Biochemist: The target is an insect L-dopachrome isomerase, with this sequence: MPHFRIETNLPRTKVPQDFVSKAIPVLAKALGKPEQYCVVSVVPDLLMSFGGSTEPCAIANLMSIGSLGVEQNKKHAKVLFELVEKELGVPSDRMYITFQDEPTGNVGFKGTTFHAIFG

The starting nanobody, numbered sequentially along its chain, is: DVQLVESGGGLVQPGGSLRLSCAASGRTFSIYMYGWFRQAPGKEREFVVAIVKDFSIYDAVSLEGRFTISRDNAKNTVYLQINSLRPEDTAVYYCASTTRPRVLGITFPSEWDYWGQGTLVTVSS

Structural biologist: Every structure and every effect on binding discussed here is computed rather than measured.

Biochemist: What happens with Y58R, in the nanobody's CDR2?

Structural biologist: Tyr58 rests against the target's Gln36 and hydrogen-bonds to it through its own backbone. The variant comes out level with the starting design in the prediction, so it is not kept. Arg58 retains the backbone bond but loses the packing, and the binder's Asp59 now sits near the like-charged target Glu35. The aromatic ring seems dispensable.

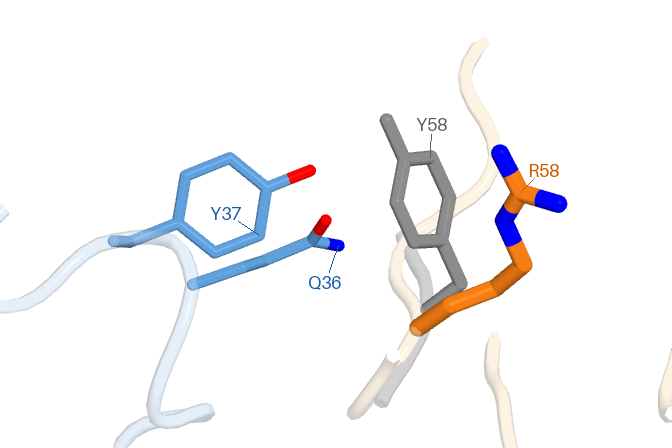
Y58R beside target Gln36 and Tyr37, with the old side chain in gray, the new one in orange and target residues in blue. These views use one predicted model apiece and draw its polar contacts as dashes; the description keeps to bonds found in a majority of the models.

Biochemist: And S56N, in the same loop?

Structural biologist: Ser56 only grazes the target's Tyr37. Again the prediction is about even, and the starting design stays. Backbone hydrogen bonds appear from the binder's Asn56, Ala60 and Leu104 to target Tyr37, Gln36 and Lys33, respectively. Asp59 also approaches Glu35, and that repulsion may offset any gain.

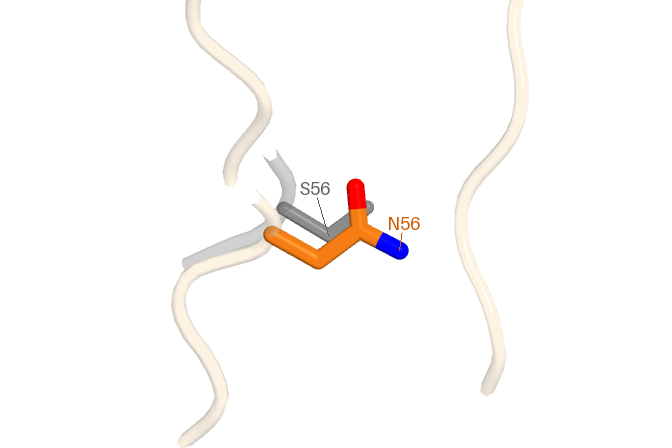
The S56N replacement, with no target residue near enough to be drawn.

Biochemist: What about its neighbor, with I57M?

Structural biologist: Ile57 lies against target Pro34 and Phe118. Methionine comes out ahead in the prediction, making this the best design so far. Met57 keeps Phe118 and trades Pro34 for Tyr37. The binder's framework Phe47 now covers Pro34, its Val61 meets Gln36, and its Asp59 pairs backbone to backbone with Glu35. A flexible, unbranched side chain probably fits the aromatic rings better and lets the surrounding residues settle in.

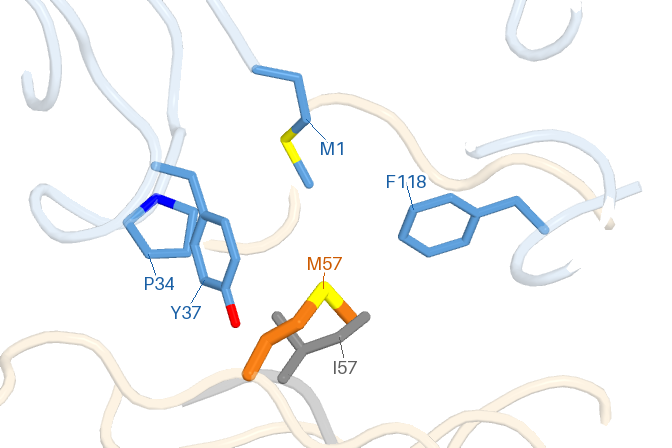
I57M among target Met1, Pro34, Tyr37 and Phe118.

Biochemist: With Met57 carried forward, how does T107I in CDR3 fare?

Structural biologist: Thr107 nestles against target Gly32, Lys33 and Pro34, and both its backbone and its hydroxyl hydrogen-bond to the Gly32 backbone. This variant falls far behind in the prediction. No reliable binding arrangement emerges, so I can't describe new contacts. Isoleucine is branched like threonine but bulkier and without a hydroxyl, which suggests that the small polar side chain matters.

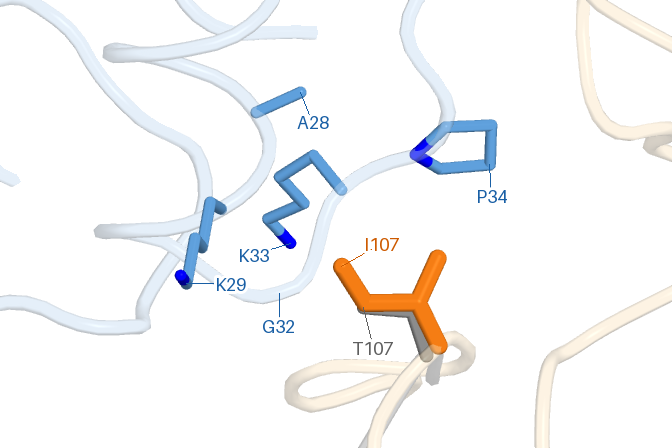
T107I laid onto the earlier design's pose, near target Ala28, Lys29, Gly32, Lys33 and Pro34.

Biochemist: One position earlier, what does I106H do?

Structural biologist: Ile106 shares a backbone hydrogen bond with target Gly32 and leans on Pro34. The prediction puts histidine well behind the best design so far. The backbone bond survives, but the Pro34 packing goes, as does the binder's Val61 contact with Gln36. A flat, polar ring is probably a poor substitute for an aliphatic side chain against proline.

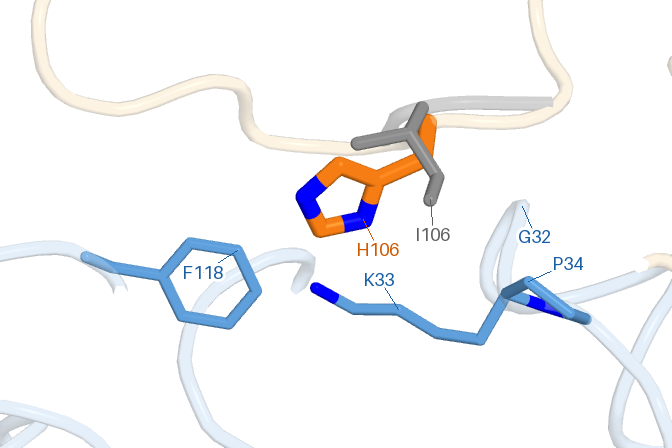
I106H with target Gly32, Lys33, Pro34 and Phe118.

Biochemist: How about L104M, also in CDR3?

Structural biologist: Leu104 touches target Gly66, and its backbone bonds to Lys33. The variant comes out neither ahead nor behind in the prediction, so leucine stays. Met104 keeps those contacts and adds Ile65 and Phe118, while the binder's Arg102 bonds to the backbone of target Gly119. However, the Asp59 bond to Glu35 and the Val61 contact with Gln36 disappear, so gains and losses may cancel.

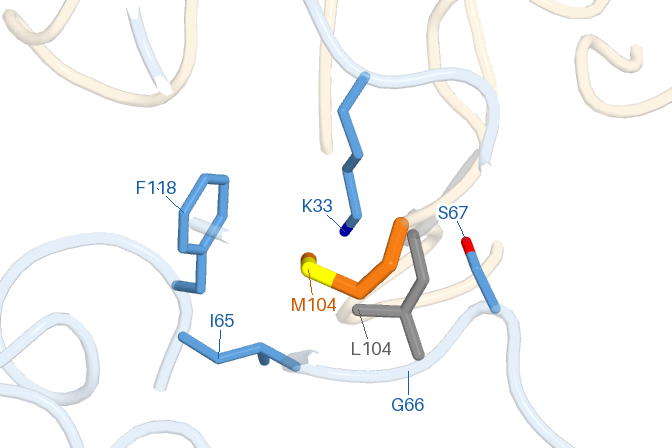
L104M near target Lys33, Ile65, Gly66, Ser67 and Phe118.

Biochemist: What comes of F108R?

Structural biologist: Phe108, in CDR3, covers target Leu31 and Gly32, at the end of a helix. Arginine leaves the design a long way behind in the prediction, and the complex cannot be modelled with confidence. The likely cause is that a flexible, charged side chain replaces a ring that shields a largely nonpolar patch from water.

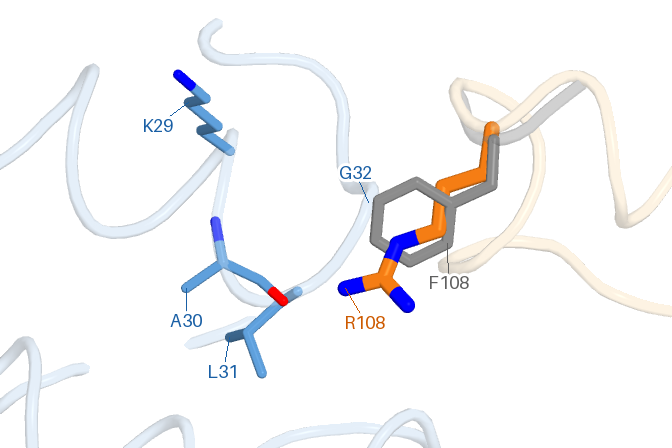
F108R placed on the earlier design's pose, beside target Lys29, Ala30, Leu31 and Gly32.

Biochemist: Back in CDR2, what about F55E?

Structural biologist: Phe55 sits against target Tyr37, Phe109 and Ile117. In the prediction, glutamate trails by a wide margin, with no dependable placement of the nanobody. Those aromatic and aliphatic neighbors suit a phenyl ring. A carboxylate would presumably give up water there and get little in return.

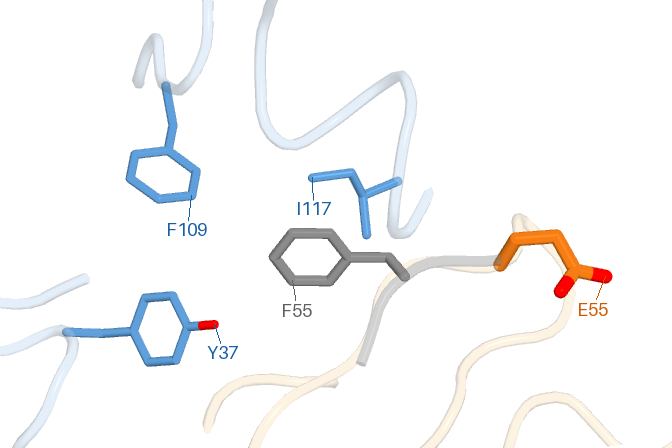
F55E overlaid on the earlier design's pose, with target Tyr37, Phe109 and Ile117.

Biochemist: And V52Y?

Structural biologist: Val52, also in CDR2, contacts target Phe118. The tyrosine variant lands far behind in the prediction, and its position on the target is uncertain. The binder's Tyr32 and Met57 also press on Phe118, so I suspect there is no room for another large side chain.

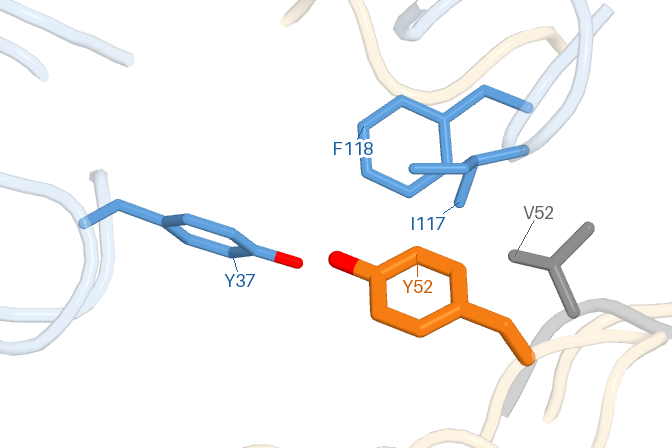
V52Y next to target Tyr37, Ile117 and Phe118.

Biochemist: What does P101R do in CDR3?

Structural biologist: The binder's Pro101 has no consistent contact with the target. Arginine comes out ahead in the prediction, and I57M/P101R becomes the best design so far. Arg101 merely brushes target Phe118, so the contacts don't explain the gain. Removing proline's backbone constraint may let the loop adjust, but that is conjecture.

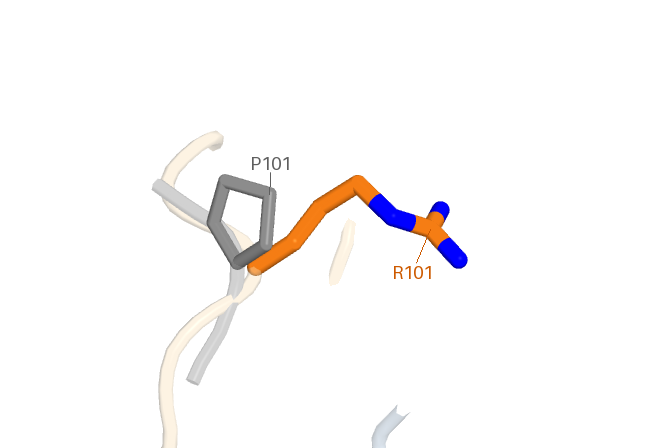
The P101R replacement, with no target residue within drawing distance.

Biochemist: On that background, how does R102S fare?

Structural biologist: Arg102 makes only glancing contact with target Gly66 here. Serine drops the design far behind in the prediction and yields no trustworthy complex. So light a contact doesn't account for that. In the starting design, Arg102 lies against target Ile65 and forms a salt bridge with target Asp101, so its reach or charge may matter more than the current model shows.

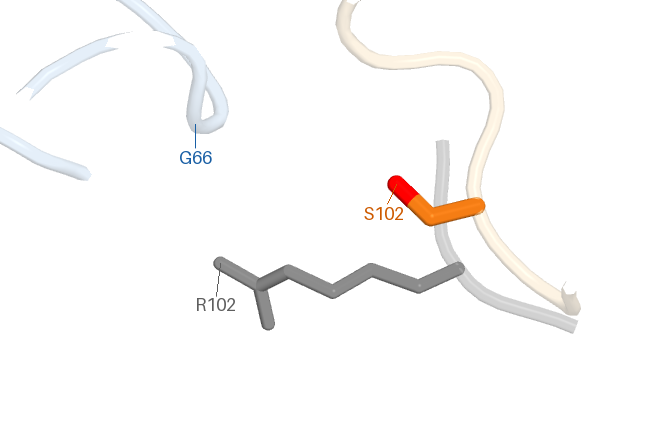
R102S set onto the earlier design's pose, near target Gly66.

Biochemist: What happens with D59L in CDR2?

Structural biologist: Asp59 hydrogen-bonds to target Glu35, backbone to backbone. The prediction places leucine well behind. Leu59 keeps that bond and adds a backbone bond with Gln36, so the contacts offer no explanation. Aspartate may help shape the loop, or leucine may be left exposed to water.

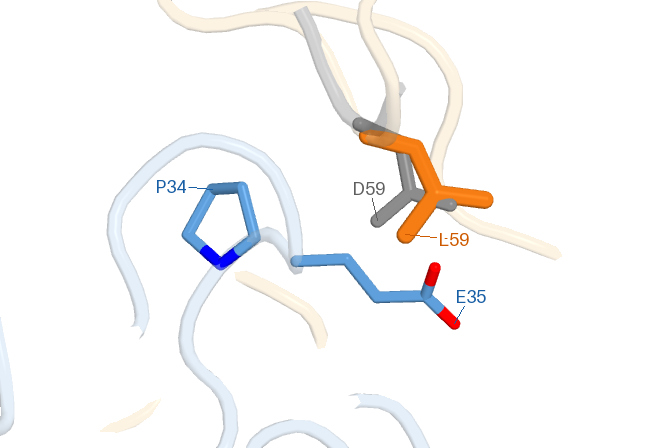
D59L alongside target Pro34 and Glu35.

Biochemist: And V103D, in CDR3?

Structural biologist: Val103 rests on target Phe118. This variant moves ahead in the prediction, so the best design so far is now I57M/P101R/V103D. Asp103 engages a different patch, hydrogen-bonding to target Ser67 through both backbone and side chain, and to Gln72. The binder's Leu104 shifts from Gly66 to Phe118, and its Arg101 now lies on Phe118 and bonds to the Gly119 backbone. The carboxylate probably anchors the loop to polar partners while its neighbors take over the hydrophobic contact.

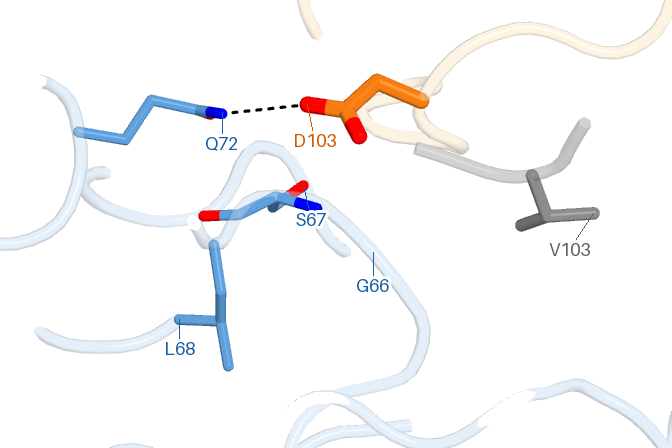
V103D with the old binder laid onto the new pose, near target Gly66, Ser67, Leu68 and Gln72.

Biochemist: With Asp103 in place, what about G105A?

Structural biologist: Gly105 skims target Leu31, Gly32, Lys33 and Ser67. Alanine comes out roughly even in the prediction, and glycine is retained. Ala105 skims the same residues, while the binder's Asp103 gains a bond from its backbone to Lys33 and some packing against Ser67. A methyl group appears to fit without contributing much.

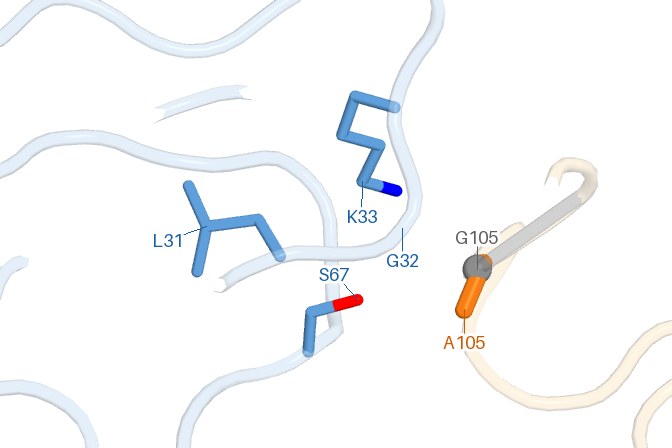
G105A among target Leu31, Gly32, Lys33 and Ser67.

Biochemist: What does D103L do?

Structural biologist: Asp103 holds the hydrogen bonds to target Ser67 and Gln72. With leucine, the design comes out far behind in the prediction. Those bonds vanish, and Leu103 instead packs against Phe118, with its backbone bonded to Lys33. The binder's Arg101 loses its own packing on Phe118. Both valine and leucine sit on that ring and both trail aspartate, which suggests this position is better spent on the polar patch.

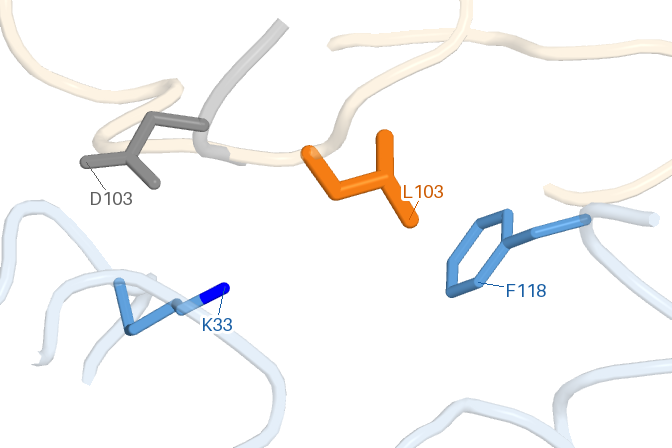
D103L with the old binder laid onto the new pose, beside target Lys33 and Phe118.

Biochemist: Which design is best overall?

Structural biologist: I57M/P101R/V103D comes out far ahead of the starting nanobody in the prediction, with a confidently modelled interface. Its sequence is: DVQLVESGGGLVQPGGSLRLSCAASGRTFSIYMYGWFRQAPGKEREFVVAIVKDFSMYDAVSLEGRFTISRDNAKNTVYLQINSLRPEDTAVYYCASTTRRRDLGITFPSEWDYWGQGTLVTVSS

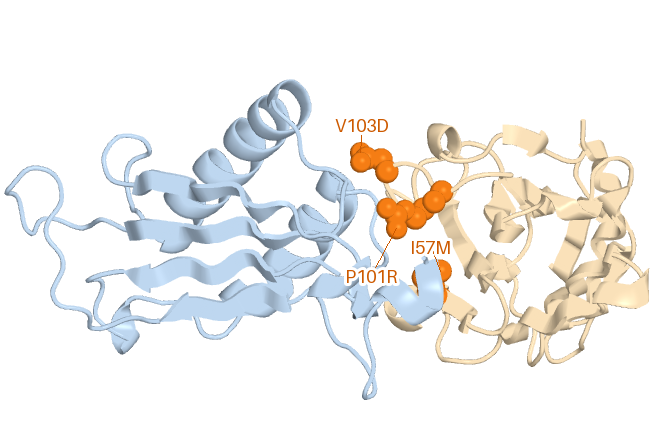
The whole final complex, with the target in pale blue, the binder in pale orange and side chains that differ from the start as orange spheres.

Biochemist: So what does this target want from a binder?

Structural biologist: The predictions favor hydrophobic cover for the target's Phe118, supplied by the binder's Tyr32, a compact Val52, a flexible Met57 and Leu104, with Arg101 alongside. They favor a ring at binder position 55 against target Tyr37, Phe109 and Ile117. Along the target's stretch from Leu31 to Pro34, they favor backbone hydrogen bonds to Gly32, with an aliphatic residue at binder position 106, threonine at 107 and phenylalanine at 108. Target Ser67 and Gln72 call for a hydrogen-bonding partner, here aspartate at 103.

Binder positions 56, 58, 104 and 105 tolerate the replacements tried. The predictions argue against a charge in place of Phe55 or Phe108, a large ring at 52, histidine at 106, and a nonpolar side chain at 103 or 107. They also favor keeping the binder's Arg102 and Asp59, even though the modelled contacts don't show why.